Target, the sulfur carrier protein ThiS from bacteria: MRIKINGKQEETQETTLFDLLKVKNIEPRMVTVELNSKMVDRSTLSSTRIQEGDEIEFLFFMGGGASQTKMRS
Starting binder, a nanobody: QVQLVESGGSLVQPGGSLRLSCAASGRISDDYIVGWFRQAPGKEREFVAAILWDDGITNYADSAKGRFTLSRDNTKNTVYLQMNSLKPDDTAVYYCAAIKIEDLYRGPDALVYWGQGTQVTVSS

Structure prediction before any mutation:
Amino acid sequence: MRIKINGKQEETQETTLFDLLKVKNIEPRMVTVELNSKMVDRSTLSSTRIQEGDEIEFLFFMGGGASQTKMRS
Amino acid sequence: QVQLVESGGSLVQPGGSLRLSCAASGRISDDYIVGWFRQAPGKEREFVAAILWDDGITNYADSAKGRFTLSRDNTKNTVYLQMNSLKPDDTAVYYCAAIKIEDLYRGPDALVYWGQGTQVTVSS
């Protein structure tokens, strides 16, 4: 199936978000995942299915963090 | 409270190597993720690599795999980014960042500690 990951078109055989993370060697504890602009709870990654045309974002250090409280996201 | 200070940024020729350091002041506990991000002129900040303080598991961006190695020294509260085979596209300000695992899902309210950045320039 064809999906978009971090803005880039990709082909995948994986059917869940957890399996997608696994084949990309991404540790789930270090990312947040958005599916079609909606955050996915970490506990549901293995039950969240991927469909043709889905847009997925893997986000590291999400939010408006600041360098010692100054920086916005 | 964590403060981060990057060092090691420099001008290097293509194909060269550089090691960046990020020294943390304050307590880094096992529930922290420490990583490197970079921002080139006119581009958005992008992920480079990160390490879990607990067990040392690392994640790398595709652009870093095979060329960059992230490591830590628990006795110095320091992470290192070893950058090999540098290319002009690696030119950026490199930022060290730290976050607690529990804060990842807080969205805009997540408390992320950032360093001030260190400039890396790859040019002949």

Every structure and every binding outcome described here came from a structure prediction model, and nothing was measured in a laboratory. Residues are numbered sequentially along each chain as shown, so the nanobody positions do not follow an antibody numbering scheme.

The site on ThiS is largely nonpolar. Met30, Leu59, Phe60, Phe61 and Met62 provide most of the greasy surface, and the glycines Gly63 and Gly64 leave backbone exposed beside it. Charge sits around the edges, with Glu27 and Arg29 on one loop and Lys24 and Arg42 on helices.

In the starting model, the nanobody met this surface with CDR2, CDR3 and part of its framework. Ile33 in CDR1 lay against Met30 and Phe61, and the framework residues Phe37 and Phe47 reached Phe60. In CDR2, Leu52 covered Arg29 and Met30, Asp55 formed a salt bridge with Arg29, and Asn59 hydrogen-bonded to the backbone of Glu27. In CDR3, Ala97, Ile99 and Leu104 all touched Phe61, while Tyr105 lay near Thr32, Met39, Asp41 and Arg42.

Following Ala50Thr/Ile57Ala/Ile99Glu/Pro108Val, the predicted binder–target complex showed much improved binding, and this variant became the running best. In CDR2, Thr50 packed against Met30, which Ala50 had only grazed, and Ala57 kept its predecessor's contact with Glu27. In CDR3, residue 99 moved from Phe61 to Met62, and Val108 lost the backbone hydrogen bond that Pro108 had made to Gly64. The whole pose shifted, Phe37 reached Met71 and Val112 met Gly63. Four mutations arrived together, so the gain cannot be assigned to any one of them.

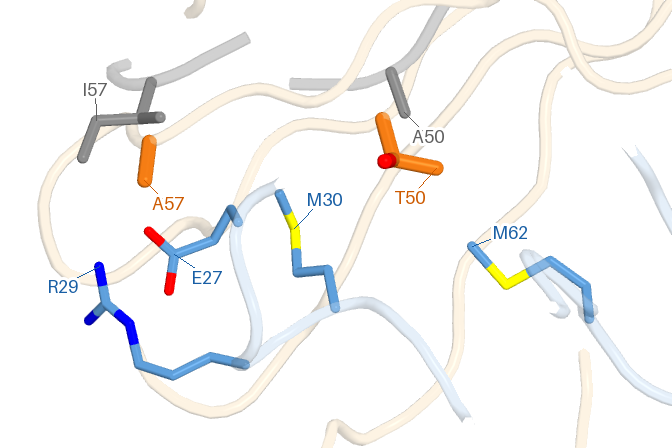
Ala50Thr and Ile57Ala in CDR2, with old side chains in gray, new ones in orange and the target's Glu27, Arg29, Met30 and Met62 in blue. In every panel, a dashed line is a polar contact in that particular model; the text follows the consensus of the predictions, so the two can differ.

Binding of this binder to the target, given Tyr105Leu, was predicted to rise, and the mutation was carried forward. Tyr105, in CDR3, had hydrogen-bonded to the target's Arg42 and packed against it. Leu105 kept only the packing. Elsewhere, Ile33 regained Phe61, Leu104 reached Leu59 and Phe47 touched Ser73, while Ala57 lost Glu27. This was a single mutation, so the gain belongs to it. A plausible reading is that a smaller, nonpolar side chain let the neighboring residues settle better, at the price of one hydrogen bond.

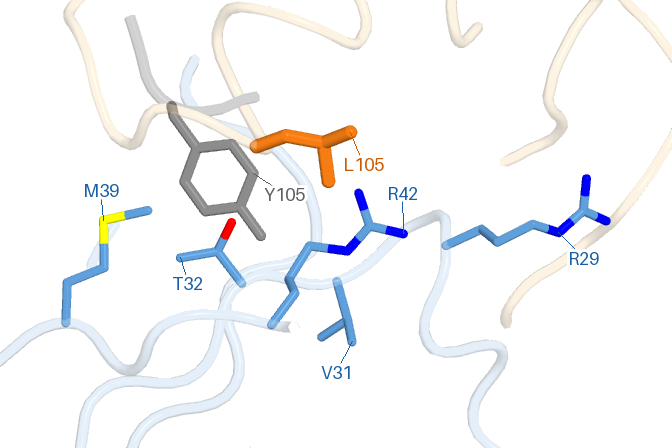
Tyr105Leu in CDR3, beside the target's Arg29, Val31, Thr32, Met39 and Arg42.

Taken on its own, the Leu52Phe/Ile101Leu/Asp103Gln variant was predicted to bind the target far less tightly than the running best, which therefore stayed in place. Leu52, in CDR2, had packed against Met30. In CDR3, Ile101 had brushed Arg29 and Met30, and Asp103 had brushed Met62. The model gave no trustworthy placement for the variant, so its new contacts cannot be read. Phenylalanine's flat ring may simply not fit where leucine's branched chain did, though the other two mutations could share the blame.

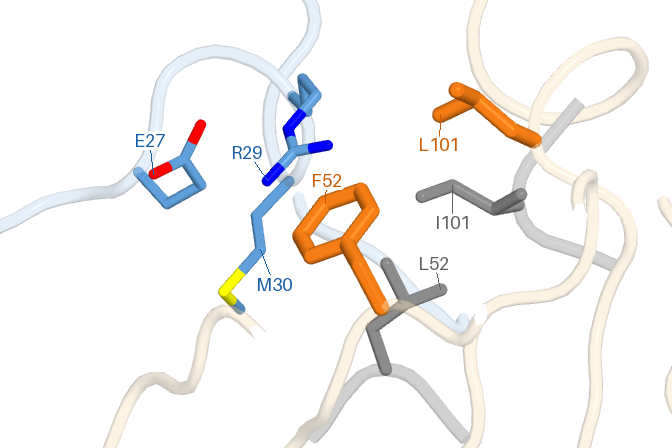
Leu52Phe and Ile101Leu, with the target's Glu27, Arg29 and Met30.

Ala57Val/Leu105Ser/Arg106Trp yielded a binder that, compared to the running best, was predicted to grip the target far less firmly. It was not kept. Ala57 had lightly touched Arg29 and Met30, Leu105 had packed against Arg42, and Arg106, also in CDR3, had been close to Met39. Once more, the variant's pose was too uncertain to interpret. Serine is smaller and more polar than leucine, so lost packing at Arg42 is one possible cause, but the three changes cannot be separated.

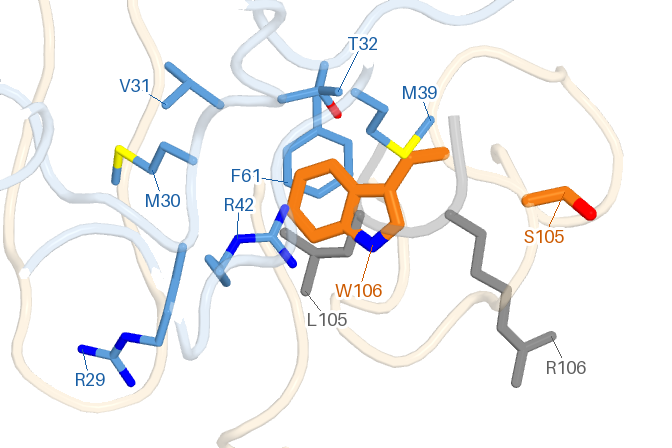
Leu105Ser and Arg106Trp in CDR3, near target residues including Met30, Met39, Arg42 and Phe61.

The likely effect of Ala98Ser/Leu105Phe/Arg106Lys was that binding got weaker, so the running best did not change. Phe105 still packed against Arg42, Ser98 traded a light touch on Phe61 for one on Met62, and Lys106 lost the slight contact with Met39. The pose moved as well. Ile33 and Ala97 both left Phe61, and the side chain of the framework residue Lys65 lost its hydrogen bond to the backbone of Lys24. New contacts from Ile33 and Thr50 to Met30, and from Phe37 to Met62, did not make up for this in the prediction. The reduced cover over Phe61 may explain the result.

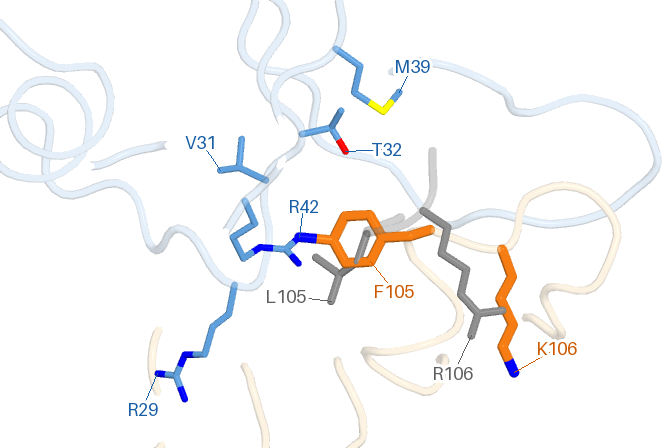
Leu105Phe and Arg106Lys in CDR3, with the target's Arg29, Val31, Thr32, Met39 and Arg42.

Under Leu52Trp/Glu99Met/Val108Leu, binding to the target was predicted to be much worse, and the variant was dropped. By this stage the side chain of Glu99 was hydrogen-bonding to the backbone of Met62 and Gly63 while also packing against Phe61 and Met62. Leu52 was still on Met30, and Val108 made only slight contact with Met62. No reliable variant pose emerged. Methionine's nonpolar side chain is a poor substitute for a carboxylate in those hydrogen bonds, which may have contributed, alongside the much larger tryptophan at position 52.

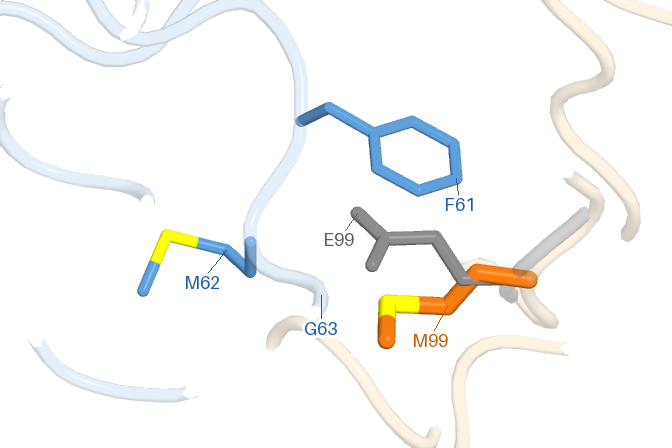
Glu99Met in CDR3, with the variant laid onto the earlier pose beside the target's Phe61, Met62 and Gly63.

Following Asp103Gly/Asp109Asn/Ala110Leu, the predicted binder–target complex showed improved binding, and this variant became the running best. All three positions are in CDR3, and none was a major contact. Gly103 kept a faint touch on Met62. Asn109 exchanged a light contact with Gly65 for light ones with Met62 and Gly64, and Leu110 lost the slight contacts Ala110 had made with Met62 and Gly63. Phe47 also let go of Ser73. These contacts do not explain the gain, and the mutations were not tested separately.

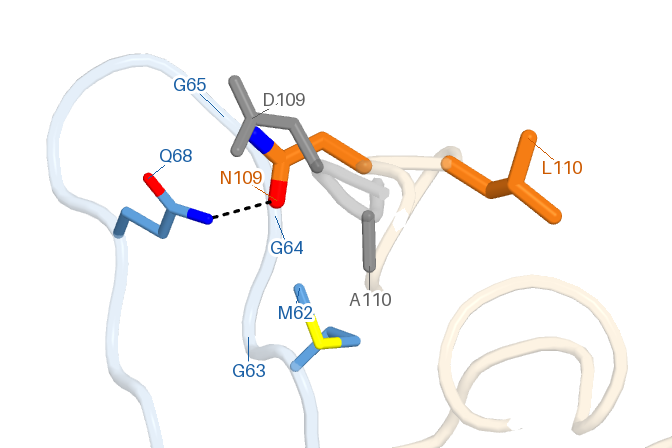
Asp109Asn and Ala110Leu in CDR3, near the target's Met62, Gly63, Gly64, Gly65 and Gln68.

Binding of this binder to the target, given Gly103Asp/Leu105Tyr/Val108Pro, was predicted to drop sharply, and the running best stood. Each mutation restored a residue from the starting design. Tyr105 packed against Arg42 as Leu105 had, Asp103 lost its touch on Met62, and Pro108 only grazed Gly65. Ile33 and Asn59 gained Met30, and Ala57 regained Glu27. Against that, Leu104 lost both Leu59 and Phe60. That loss of nonpolar contact in the middle of the site is a reasonable suspect.

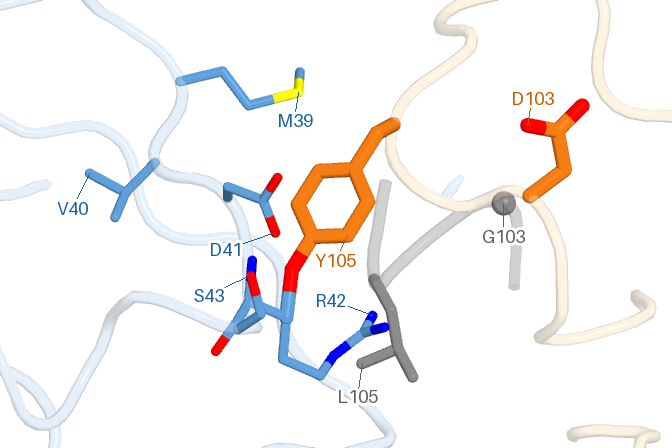
Leu105Tyr and Gly103Asp in CDR3, with the old binder laid onto the new pose near the target's Met39, Val40, Asp41, Arg42 and Ser43.

Taken together as one variant, Ile51Arg/Ala97Ser/Glu99Ile/Val112Ile was predicted to bind the target far less tightly than the running best, and it went no further. Ile51, in CDR2, had only skimmed Met30. The CDR3 residues mattered more: Ala97 packed against Phe61, Val112 against Phe61 and Gly63, and Glu99 held its hydrogen bonds to the backbone of Met62 and Gly63. The model could not place the variant with confidence. Isoleucine cannot make side-chain hydrogen bonds, so losing those of Glu99 is one likely factor among four changes.

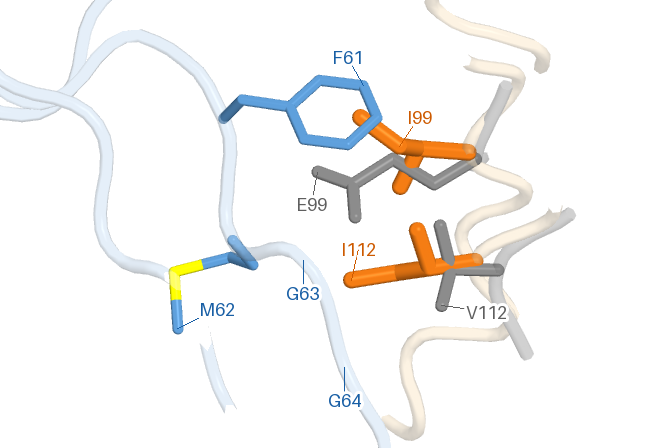
Glu99Ile and Val112Ile in CDR3, with the variant laid onto the earlier pose beside the target's Phe61, Met62, Gly63 and Gly64.

Leu52Arg/Thr58Leu/Ile101Trp/Leu110Gln yielded a binder predicted to grip the target far less firmly than the running best, which was retained. Leu52 and Ile101 had both packed against Met30, Thr58 in CDR2 had lightly touched Glu27 and Met30, and Leu110 had made no lasting contact. The new arrangement was not predicted reliably. Putting a charged arginine where leucine had covered a nonpolar methionine probably did not help, but the other mutations may have mattered too.

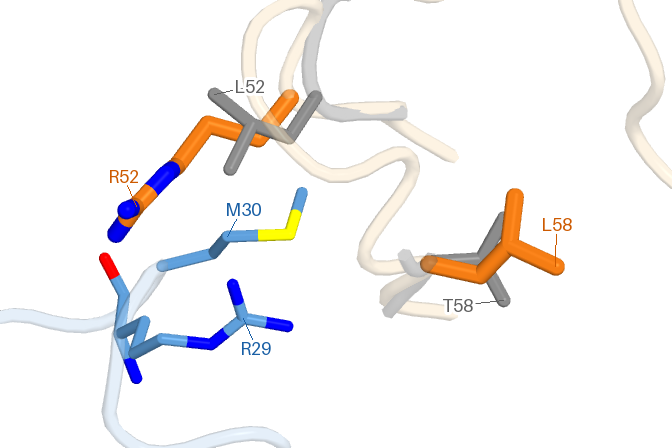
Leu52Arg and Thr58Leu in CDR2, with the variant laid onto the earlier pose near the target's Arg29 and Met30.

The likely effect of Thr50Ala/Ala57Ile/Leu105Tyr was that binding got much weaker, and the mutations were discarded. These too were returns to starting residues. Thr50 had lightly touched Met30, Phe60 and Phe61, Ala57 had grazed Glu27, Arg29 and Met30, and Leu105 had packed against Arg42. With no dependable pose for the variant, the structural cause stays open. Greater bulk at positions 57 and 105 may have disturbed the fit.

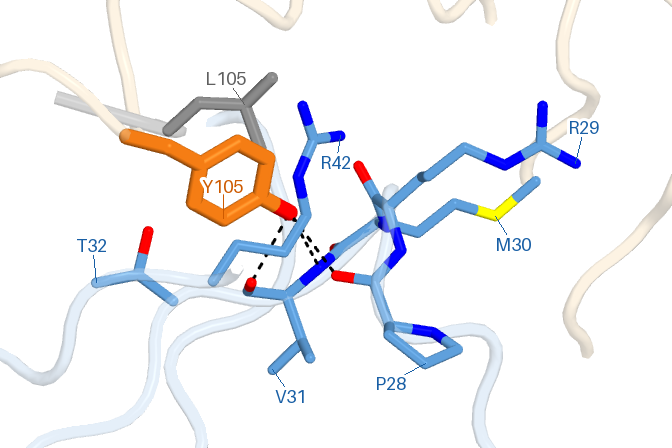
Leu105Tyr in CDR3, with the target's Pro28, Arg29, Met30, Val31, Thr32 and Arg42.

Under Glu99Ile, binding to the target was predicted to be much worse, so Glu99 stayed. Here the mutation stood alone, and the loss can be assigned to it. Glu99 had packed against Phe61 and Met62 while its side chain hydrogen-bonded to the backbone of Met62 and Gly63. Isoleucine could still offer nonpolar packing but not those hydrogen bonds, which probably accounts for much of the drop. The variant's own pose was too unsure to confirm this.

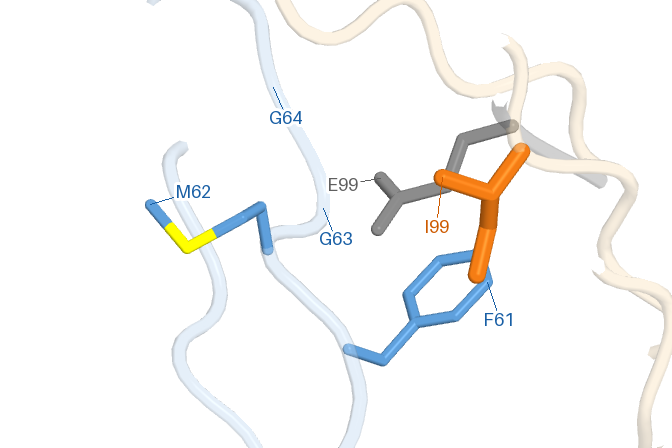
Glu99Ile in CDR3, with the variant laid onto the earlier pose beside the target's Phe61, Met62, Gly63 and Gly64.

Following Leu52Ile, the predicted binder–target complex showed severely impaired binding, and the running best held. This was another single mutation, and a small one, since leucine and isoleucine have the same size and similar polarity. Leu52 had packed against Met30, and the model offered no firm placement for Ile52. The likeliest explanation is shape: isoleucine branches closer to the backbone than leucine does.

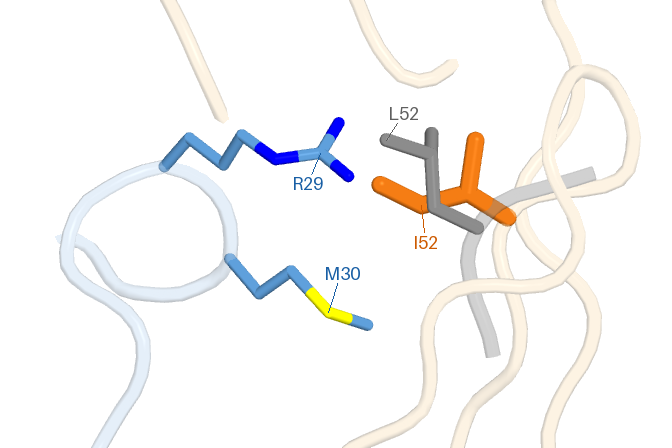
Leu52Ile in CDR2, with the target's Arg29 and Met30.

Binding of this binder to the target, given Ile51Val/Leu52Tyr/Gly103Glu/Leu105Gly, was predicted to fall steeply, and nothing was carried forward. Leu52 had packed against Met30 and Leu105 against Arg42, while Ile51 and Gly103 had made only slight contacts with Met30 and Met62. The variant's pose could not be trusted. Glycine has no side chain with which to cover Arg42, which may be part of the story, but four changes at once leave the cause unsettled.

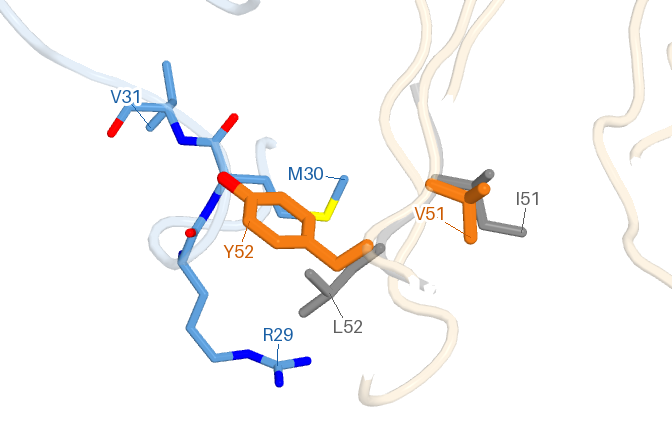
Leu52Tyr and Ile51Val in CDR2, with the variant laid onto the earlier pose near the target's Arg29, Met30 and Val31.

Taken as a set, Thr58Glu/Leu104Met/Val108Ser/Leu110Ile may well bind the target far less tightly than the running best, according to the prediction, and it was set aside. Leu104 was the best-connected residue in CDR3. It packed against Met30, Thr32, Leu59, Phe60, Phe61 and Met62, and its backbone hydrogen-bonded to Thr32. Thr58 and Val108 made light contacts, and Leu110 none that lasted. No clear pose was obtained. Methionine is longer and more flexible than leucine, so it may have filled this crowded spot less well, though the mutation was not tested alone.

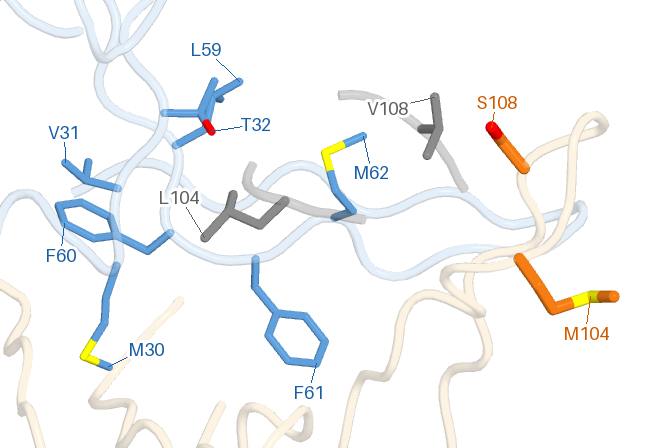
Leu104Met and Val108Ser in CDR3, with the variant laid onto the earlier pose near target residues including Met30, Thr32, Leu59, Phe60 and Phe61.

Ala98Tyr yielded a binder that, compared to the running best, was predicted to grip the target less firmly, so Ala98 remained. Position 98 is in CDR3, and both alanine and tyrosine touched Phe61 only lightly. Ile33 and Asn59 gained Met30, and Ala57 gained Glu27, but Leu104 lost Leu59. Tyrosine is far bulkier than alanine, and it may have nudged CDR3 enough to cost that contact.

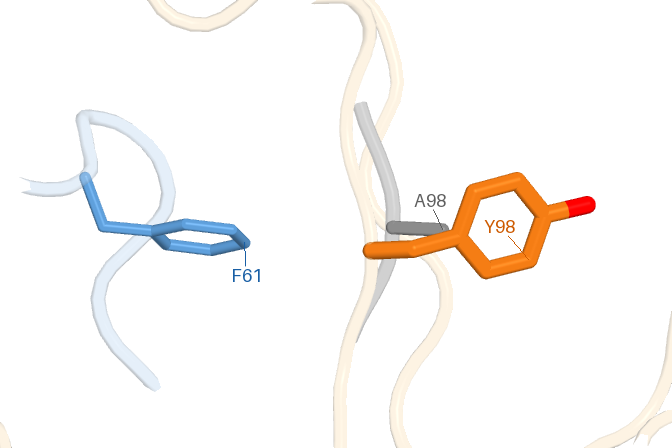
Ala98Tyr in CDR3, beside the target's Phe61.

The likely effect of Thr50Leu/Leu52Ala/Gly103Met/Leu105Gln was that binding got much weaker, and the running best was unchanged. On contacts alone, this is surprising. Leu50 packed against Met30, Phe60 and Phe61, and Ala52 still met Met30. Gln105 packed against Arg42, its side chain hydrogen-bonded to the backbone of Arg29, and its own backbone hydrogen-bonded to Arg42. Asp54 added a salt bridge with Arg29. Leu104 gained Val31 but lost Leu59. The listed contacts do not account for so large a loss.

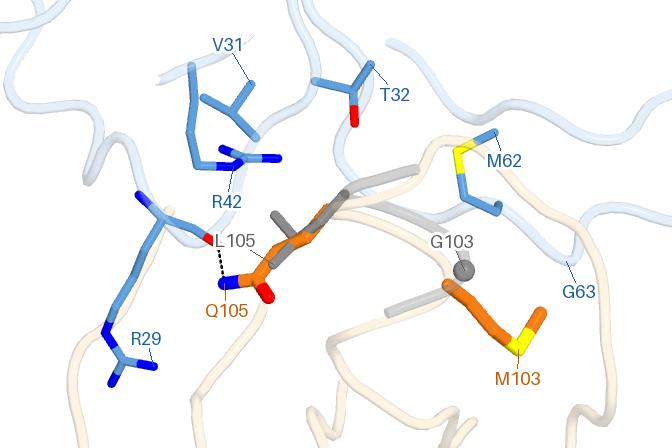
Leu105Gln and Gly103Met in CDR3, near the target's Arg29, Val31, Thr32, Arg42, Met62 and Gly63.

Under Ile33Leu/Ile51Leu/Gly107Ala, binding to the target was predicted to be much worse, and the variant was rejected. Ile33, in CDR1, had packed against Phe61, Ile51 had skimmed Met30, and Gly107, in CDR3, had lightly touched Met39 and Met62. The variant's placement was not reliable. All three changes were small, which hints at a closely fitted interface, but their effects cannot be told apart.

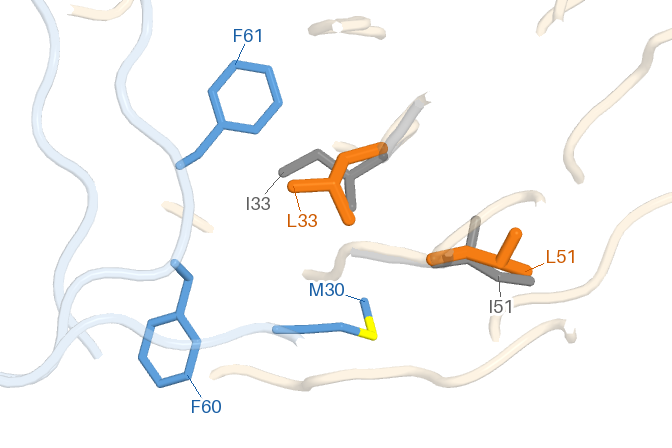
Ile33Leu and Ile51Leu, with the variant laid onto the earlier pose near the target's Met30, Phe60 and Phe61.

The overall best design was therefore the Asp103Gly/Asp109Asn/Ala110Leu variant, which also carried the earlier gains. It was predicted to bind far better than the starting nanobody, with moderate confidence in its interface.

Final binder: QVQLVESGGSLVQPGGSLRLSCAASGRISDDYIVGWFRQAPGKEREFVATILWDDGATNYADSAKGRFTLSRDNTKNTVYLQMNSLKPDDTAVYYCAAEKIEGLLRGVNLLVYWGQGTQVTVSS

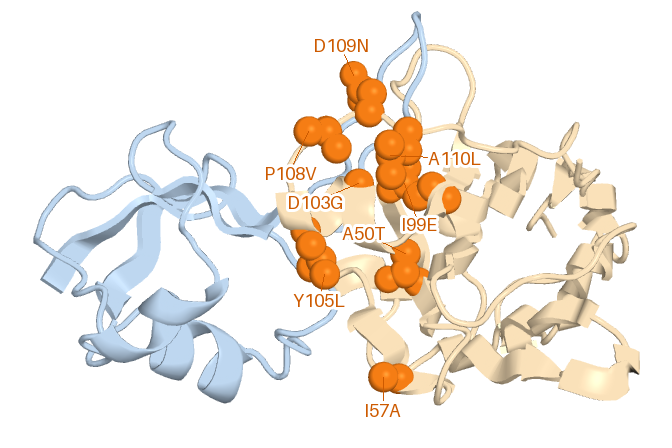
The whole final complex, with the target in pale blue, the binder in pale orange and the side chains that differ from the start shown as orange spheres.

For this face of ThiS, the predictions favor a nonpolar center with a few well-placed polar groups. Leu52 is the clearest requirement: the single change to isoleucine was costly, and every other replacement tried there lost as part of a group. Glu99 is just as well supported. Its side chain can pack beside Phe61 and Met62 while hydrogen-bonding to exposed backbone, and isoleucine alone in its place was predicted to do much worse.

At position 105, leucine against Arg42 is favored. It beat tyrosine directly, and the serine, phenylalanine, glycine and glutamine variants all lost, though always with other mutations present. Ala98 is best kept small, since tyrosine alone weakened the predicted binding. Leu104 appears to anchor the center through its broad nonpolar contacts, but its one replacement, methionine, came in a group, so that case rests mostly on the contacts. The same caution applies to Ile33, Ala97 and Val112, which cover Phe61.

Asp55, paired with Arg29, and Asn59, hydrogen-bonded to the backbone of Glu27 and Met30, were never changed. They look worth keeping on their contacts alone. Glycine at 103 came in with an improvement, and the variants that put aspartate, glutamate or methionine there lost, but none of these tests isolated it.

What to avoid, then, is swapping Leu52 even for a close relative, giving up the hydrogen bonds of Glu99, or adding bulk at position 98. Extra contacts are not a safe guide by themselves, because a variant can gain several and still be predicted to bind much less well.